Side-chain substitutions in a minibinder directed at LptE

A leucine on a target loop, with hydrophobic binder side chains gathered around it, marks the site considered here. The target is the LPS-assembly lipoprotein LptE from Comamonadaceae, and the binder is an 87-residue minibinder. All structures and effects on binding are computed, and none has been tested experimentally.

Target sequence: MTTGARPSGRPSDTTRRLSRRSLLTGTALLPVTALLGGCGFRMRGAVQFPFRSIAVTGVPAVAAELRRALRGQGELKVLANTDPVSEAEAVCELSDEARNSAILSTNSTGQARDLSITLQVSYRLRTKDGRELIPKTAILLSRDISYNENTVLAKEAEQNFLYRDMMQDMAQQLVRRLAAAKPPAAS

Starting binder sequence: DSERDEELMSLVKKVINKILKRQGIKSVVEDVELVIKNGEVKQIILKAYDFEEGYYYNFIFNADVVVRIIKHNAPQYVDELKRLLGL

Predicted complex (target, then binder):
């Protein structure tokens, strides 16, 4: 009357046979199915971050480009430059911006040669409590343009375009580097 | 010699700014630095501000490039420039 212990073997007979046979050895089916089913939500450019919110400080022009690029990722809260930095889980600090136009070799006839346009920015990533996730690191980008001595100082418009292009490239590189940061560890 | 180096930086700043203004380029050189190796001026750094776009940048030129720029654009200053460079 009261020995109502139900047989717990009822699903295991059927499931045991199916699950052991196909699911464990069907690794190729699972990855292919996941790719087909998941690709719609993780289209090109979806980046995962080890934090849920970020503030960007320093170097205003590059910071603005970085905030824009981070917001394009879709799953990260990016604080406005007017928001309290303390409200972000992570803080990206930009510093040491340097813009250089260099001519390091010469031609005695004044023939066209390369002007090297460079942009350098340093960055650091910390938690809001000050723990360092990425140490201060420099990124240097370079573009070359041709010149001669009559026009080298007049390359301003092309130089301005290259700096804007490099700032966009810098922002995209920073997105990838910030996404590769180690997650904030539990103390 | 720090006095000669100061004269050189002052001359280059003045002449490059005259060239920029004549050419209608919307930048100004605010400071000049010298890179000296074995007692010779190897590079001249022109620290510029683009007042149209609102950013700072540098021109980093070997000294002979600066001589050629000035020779092409303001040749009246070449003799003084060469004297201050020790050429």
């Amino acid at each position: 009357m009261t020995t109502g212990a139900r047989p717990s073997g009822r699903p295991s007979d059927t499931t045991r046979r199916l699950s052991r046979r196909s699911l464990l050895t069907g690794t190729a089916l699972l990855p292919v199915t996941a790719l087909l089913g998941g690709c719609g939500f993780r289209m090109r450019g979806a980046v995962q971050f080890p934090f849920r919110s970020i503030a960007v400080t320093g170097v205003p022009a590059v910071a603005a480009e970085l905030r824009r690029a981070l917001r394009g990722q879709g799953e990260l809260k990016v604080l406005a430059n007017t928001d309290p930095v303390s409200e972000a889980e992570a803080v990206c600090e930009l510093s040491d911006e340097a813009r250089n136009s260099a001519i390091l070799s010469t031609n005695s006839t004044g023939q066209a040669r390369d002007l090297s346009i460079t942009l350098q920015v340093s960055y650091r990533l910390r938690t809001k409590d000050g723990r360092e996730l990425i140490p201060k690191t420099a990124i240097l980008l370079s573009r070359d343009i041709s010149y001669n001595e009559n026009t080298v100082l007049a390359k301003e418009a092309e130089q301005n375009f290259l700096y804007r292009d490099m700032m966009q490239d810098m922002a995209q590189q920073l997105v990838r580097r910030l996404a590769a940061a180690k997650p904030p560890a539990a103390s | 010699d720090s006095e000669r180096d100061e004269e050189l930086m002052s001359l280059v700043k003045k002449v490059i700014n005259k060239i920029l203004k004549r050419q209608g380029i919307k930048s100004v050189v605010e400071d000049v630095e010298l890179v000296i190796k074995n007692g010779e001026v190897k590079q001249i750094i022109l620290k510029a501000y683009d007042f149209e776009e609102g950013y700072y940048y540098n021109f980093i030129f070997n000294a002979d490039v600066v001589v050629r720029i000035i020779k092409h654009n303001a040749p009246q200053y070449v003799d003084e420039l060469k004297r201050l460079l020790g050429l």

In the starting model, binder strand 3 pairs with the target strand spanning Arg99 to Ile103. Binder helix 1 and the following loop cover that leucine, target Leu153, while binder helix 2 lies against target Glu149 and Asn150. Each trial alters the parent, meaning the best binder so far, and is compared with it.

Trial 1 makes Ile25Leu in the loop after helix 1, where isoleucine touches target Leu153, Ala154 and Glu156. The predicted verdict is improved binding, and the substitution is kept. Leucine meets the same residues, so the contacts do not explain the gain.

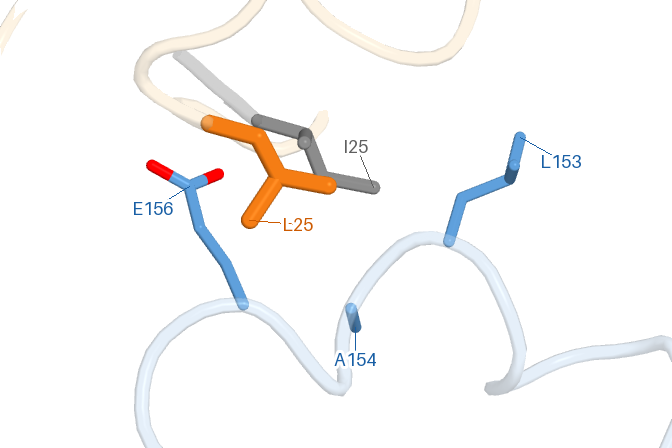
Ile25Leu beside target Leu153, Ala154 and Glu156, with the old side chain gray, the new one orange and target residues blue. Throughout, dashed lines are the polar contacts of just the one model drawn; the discussion ignores those that don't recur across predictions.

Trial 2 makes Phe61Leu in strand 3, replacing a ring that rests on target Ile103 and Val152. The variant is modelled as the stronger binder and becomes the parent. Leucine retains Ile103 while binder Phe59 picks up Val152, suggesting that the smaller side chain lets its neighbor settle against the target.

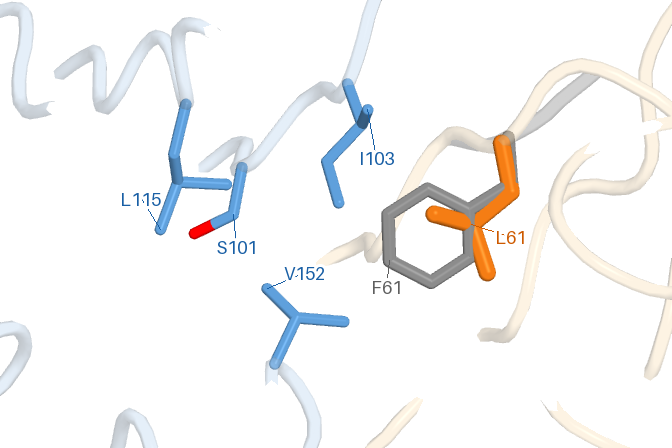
Phe61Leu with target Ser101, Ile103, Leu115 and Val152.

Trial 3 combines Ser27Leu + Val65Ile + His72Arg. Ser27 in strand 1 hydrogen-bonds to target Glu156, and Val65 and His72 in helix 2 touch target Ile103 and Asn150, respectively. The set is predicted to be strongly affinity-reducing. No reliable pose emerges, and no single substitution can be blamed.

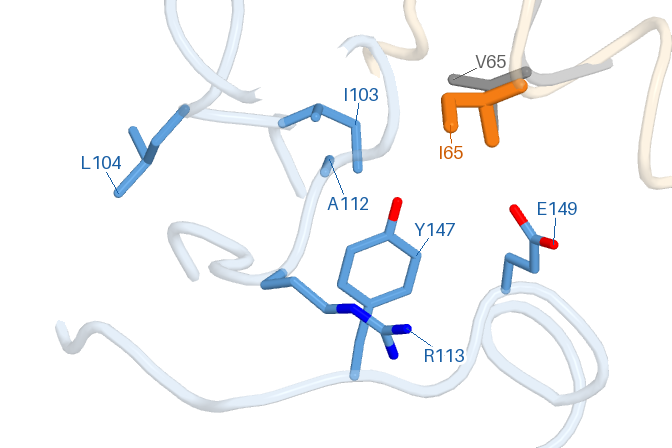
Val65Ile with target Ile103, Tyr147 and Glu149.

Trial 4 makes Phe59Tyr in strand 3, where the ring lies among target Ser101, Leu115, Val152, Leu153 and Lys155. In the prediction it falls far short of the parent. Tyrosine hydrogen-bonds to the Leu153 backbone but loses Leu115, Val152 and Lys155, so accommodating the hydroxyl probably costs more packing than the bond repays.

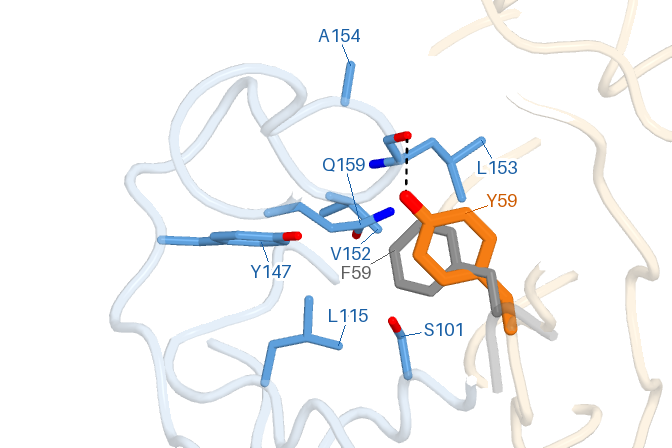
Phe59Tyr with target Ser101, Leu115, Val152 and Leu153.

Trial 5 replaces the same ring through Phe59Leu. The computed verdict is greatly reduced binding. Leucine reaches only target Ser101 and Leu115, and in this parent the lost contact with target Val152, Leu153 and Lys155 appears costly.

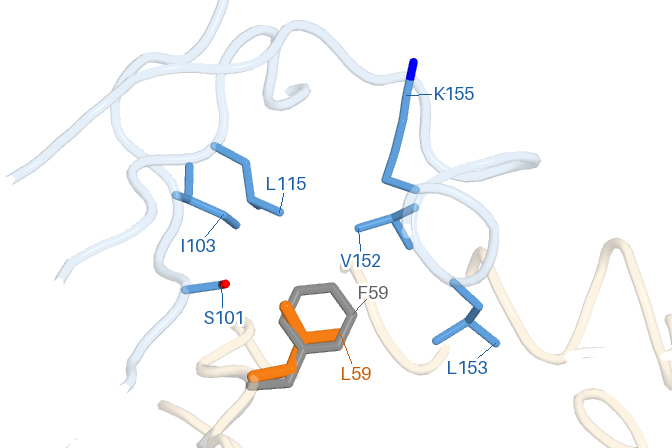
Phe59Leu with target Ser101, Leu115, Val152, Leu153 and Lys155.

Trial 6 makes Tyr55Asp in strand 3. The tyrosine lies against target Arg99 and Tyr163 and hydrogen-bonds to target Gln159 and Asn160. The variant is expected to be much the weaker binder, and it cannot be placed with confidence. Aspartate is presumably too short to supply the ring's packing or reach the same partners.

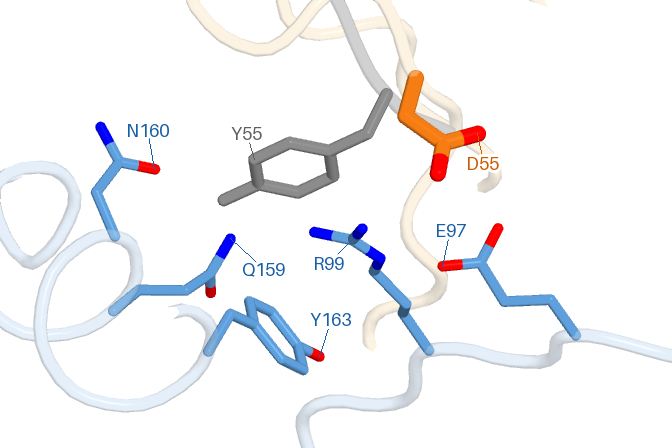
Tyr55Asp laid onto the earlier design's pose, with target Arg99, Gln159, Asn160 and Tyr163.

Trial 7 makes His72Gln in helix 2, where histidine touches target Asn150. The substitution is predicted to be affinity-reducing. Glutamine also touches Asn150, leaving the loss without an evident cause.

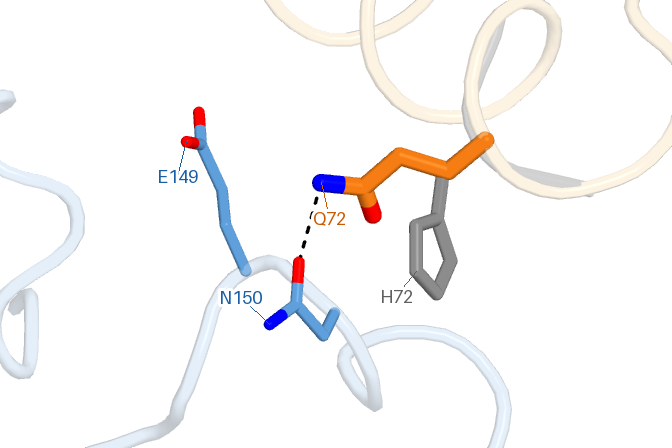
His72Gln, with the old binder laid onto the new pose, near target Glu149 and Asn150.

Trial 8 makes Gln23Arg in helix 1, where glutamine only grazes target Leu153. As modelled, it underperforms the parent by a wide margin. Arginine merely brushes target Asn150, and such faint contacts do not account for so large an effect.

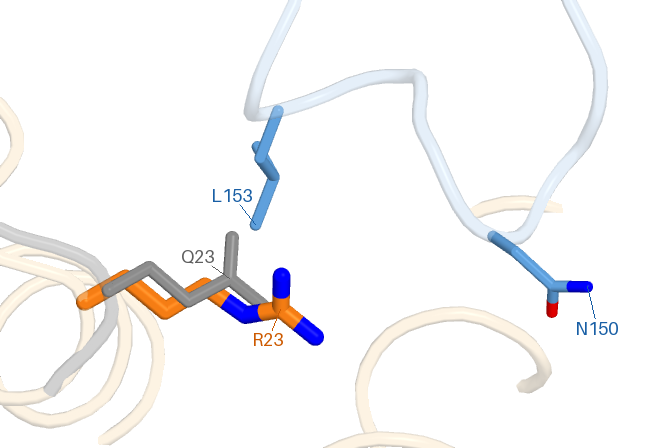
Gln23Arg with target Asn150 and Leu153.

Trial 9 combines Ser27His + Tyr57Asn + Arg68Asn. Ser27 hydrogen-bonds to target Glu156, Tyr57 in strand 3 rests on target Arg99 and Gln159, and Arg68 in helix 2 forms a salt bridge with target Glu149. The predicted verdict is sharply reduced binding, with no dependable pose. Losing aromatic packing and a charge pair together may be responsible, but the effects cannot be separated.

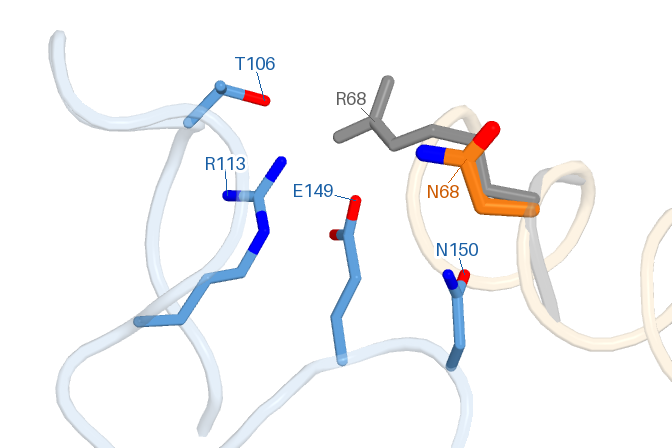
Arg68Asn laid onto the earlier design's pose, with target Arg113, Glu149 and Asn150.

Trial 10 makes Asp50Gln in strand 2, where aspartate sits close to target Glu156. The variant is computed to be the stronger binder and is carried forward. Glutamine hydrogen-bonds to Glu156, probably turning repulsion between two carboxylates into attraction. The pose also shifts, bringing binder Ile19 and Leu20 onto target Val152 and letting binder Gln23 bond to the backbone of target Asn150.

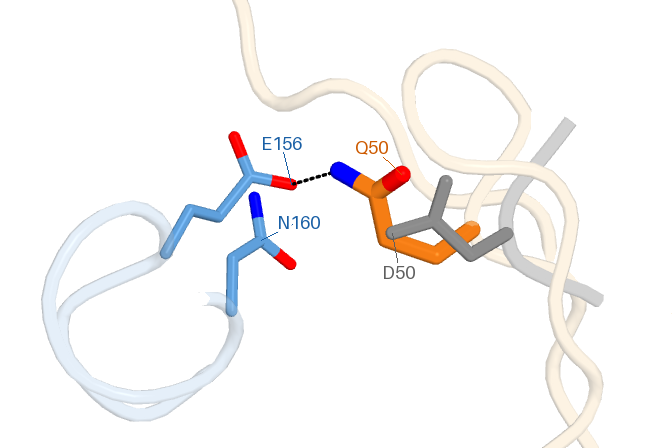
Asp50Gln with target Glu156 and Asn160.

Trial 11 makes Asn62Pro in strand 3, where asparagine leans on target Ile103. The substitution is predicted to be roughly affinity-neutral, and the parent stays. Proline keeps the same contact, which suggests that the amide contributes little.

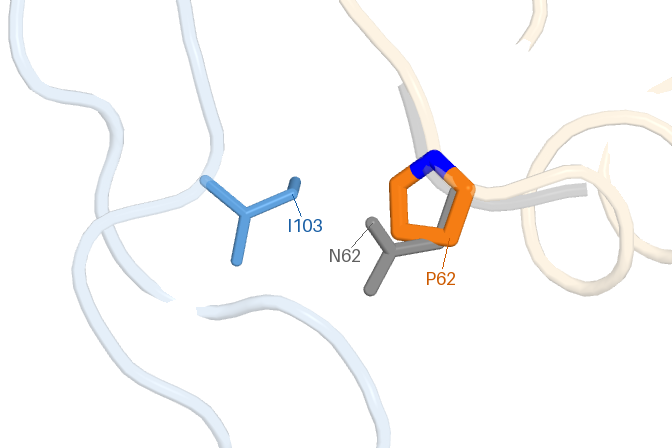
Asn62Pro with target Ile103.

Trial 12 combines Ile19His + Phe59Leu + Asn62Pro. Ile19 in helix 1 touches target Val152, Phe59 now meets target Ser101, Leu115, Tyr147 and Leu153, and Asn62 touches target Ile103. The set is predicted to outperform the parent, and all three substitutions are kept. His19 and Pro62 preserve their predecessors' contacts, while Leu59 retains only Ser101 and Leu115, so the contacts offer no clear reason. Phe59Leu fared very poorly alone in trial 5, and its effect seems to depend on context, perhaps the shifted pose or the accompanying substitutions.

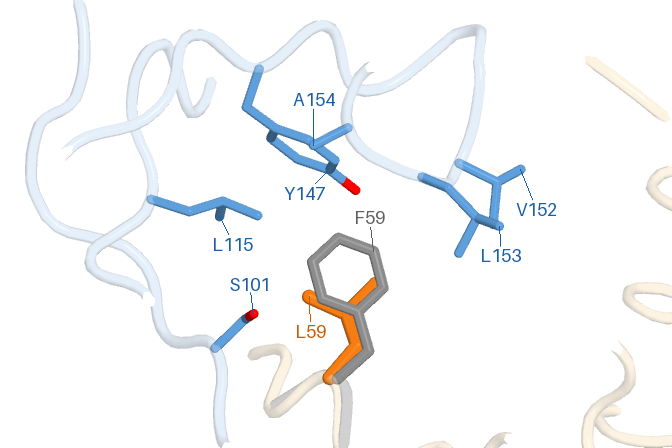
Phe59Leu with target Ser101, Leu115, Tyr147 and Leu153.

Trial 13 combines Ser27Asn + Asn58Tyr + Arg68Gln. Ser27 now only skims target Leu153 and Glu156. Asn58 in strand 3 pairs with the target backbone and hydrogen-bonds to target Asn100, while Arg68 engages target Glu149 and the Gly110 backbone. The computed verdict is greatly reduced binding. In a shifted pose, Asn27 engages Glu156 and Tyr58 keeps the strand pairing but loses Asn100. Gln68 touches Glu149 without a salt bridge, and helix 1 loses packing on target Val152 and Leu153. Any of these losses could contribute.

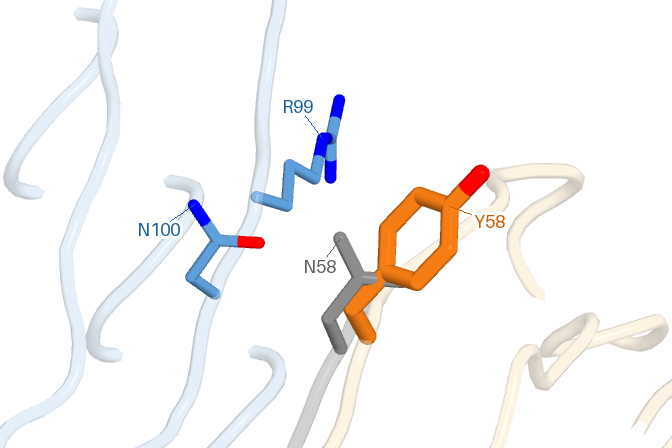
Asn58Tyr with target Arg99 and Asn100.

Trial 14 makes Leu59Ser, replacing the leucine that sits against target Ser101 and Leu115. The variant is modelled as a far weaker binder. Serine scarcely reaches target Ser101 and Leu153, and probably leaves a hydrophobic space unfilled.

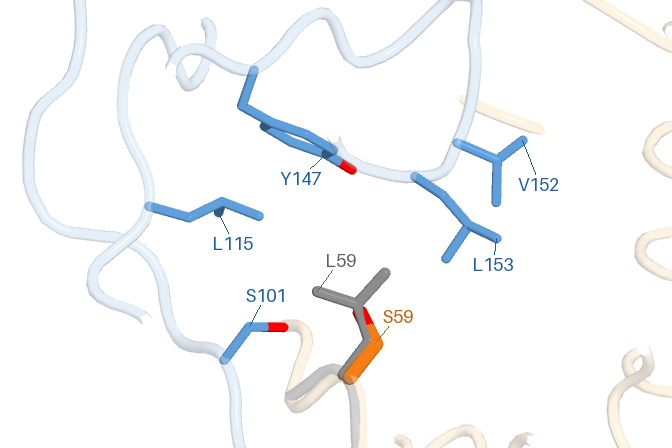
Leu59Ser with target Ser101, Leu115 and Leu153.

Trial 15 combines Tyr57Phe + Val65Ile + His72Arg, at positions touching target Arg99, Glu149 and Asn150, respectively. The set is expected to be affinity-reducing. Phe57 keeps Arg99 and Arg72 adds a hydrogen bond to Asn150, but Ile65 makes only glancing contacts and binder Ile16 leaves target Val152. Looser packing may be the cause, though no one substitution is isolated.

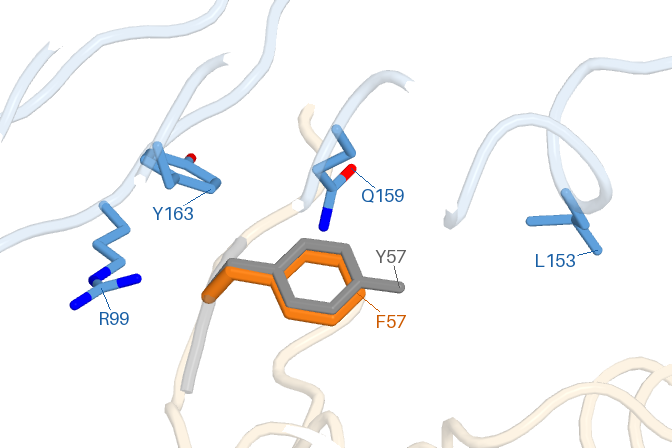
Tyr57Phe with target Arg99, Gln159 and Tyr163.

Trial 16 makes Tyr55His, where tyrosine still contacts target Arg99, Gln159, Asn160 and Tyr163. In the prediction it underperforms the parent. Histidine lies against Arg99 and hydrogen-bonds to it but loses the other partners, so the smaller ring apparently does only part of tyrosine's job.

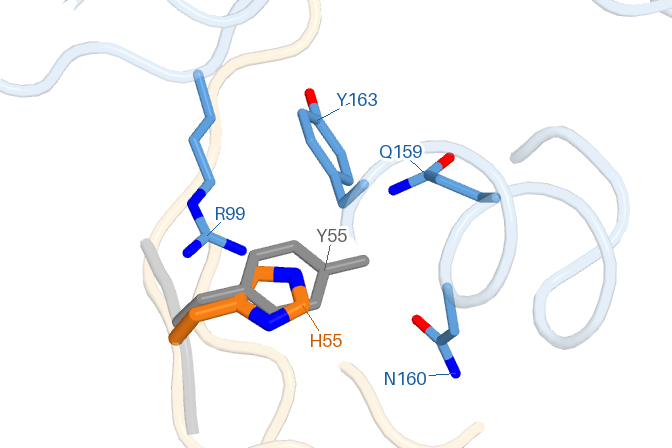
Tyr55His with target Arg99, Gln159, Asn160 and Tyr163.

Trial 17 makes Arg68Leu, at the arginine that pairs with target Glu149 and bonds to the backbone of target Gly110. The predicted verdict is reduced binding. Leucine hardly reaches Glu149, and binder Val65 and Asn73 also lose their target contacts. The arginine's polar interactions probably help seat helix 2.

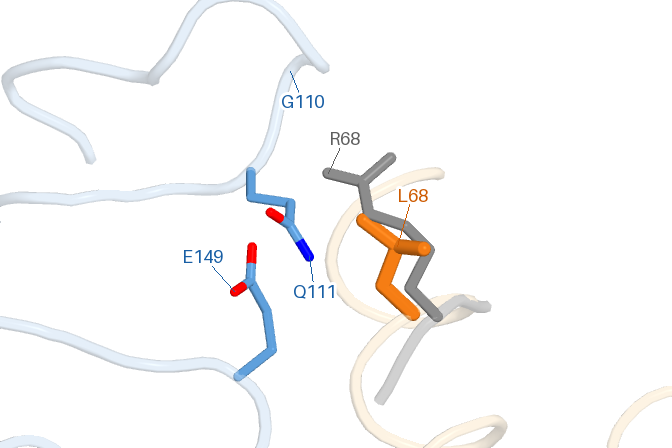
Arg68Leu with target Gly110, Gln111 and Glu149.

Trial 18 replaces the same arginine through Arg68His. The variant is computed to be the weaker binder. Histidine makes no lasting target contact, and binder Val65 again leaves target Glu149. Polarity without arginine's length and charge seems insufficient.

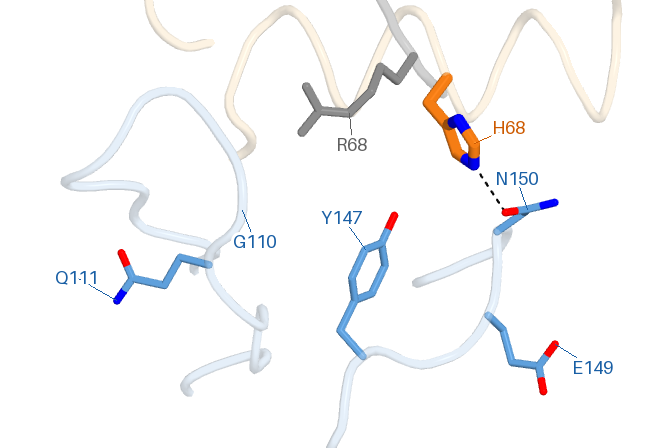
Arg68His with target Gly110, Gln111, Glu149 and Asn150.

The best design overall comes from trial 12 and carries Ile19His + Ile25Leu + Asp50Gln + Phe59Leu + Phe61Leu + Asn62Pro. It is predicted to bind far better than the starting design, and its interface is modelled with confidence.

Final binder sequence: DSERDEELMSLVKKVINKHLKRQGLKSVVEDVELVIKNGEVKQIILKAYQFEEGYYYNLILPADVVVRIIKHNAPQYVDELKRLLGL

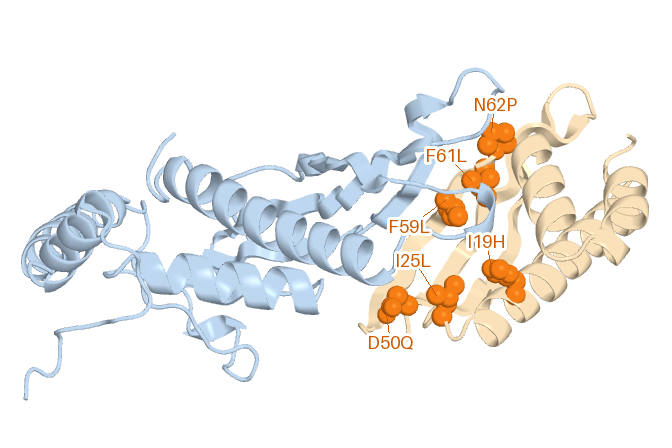
The whole final complex, with the target pale blue, the binder pale orange and side chains that differ from the start as orange spheres.

The predictions favor a binder that pairs a strand with target Arg99 and Ser101, here through the backbones of binder Asn58 and Ile60. Along that strand they favor tyrosine at position 55, spanning target Arg99 and the helix bearing Gln159, Asn160 and Tyr163, and leucine over phenylalanine at 61. Position 59 calls for a hydrophobic side chain against target Leu115, either phenylalanine or leucine according to context, while 62 accepts asparagine or proline. Beside the strand, binder positions 16, 19 and 20 cover target Val152 and Leu153, and leucine is preferred to isoleucine at 25.

The target's acidic residues are best met, in these models, by neutral glutamine at binder position 50 near target Glu156 and by arginine at 68 opposite target Glu149. The binder features they disfavor are a carboxylate at 50, shorter side chains at 55 or 68, tyrosine or serine at 59, arginine at 23 and glutamine in place of histidine at 72.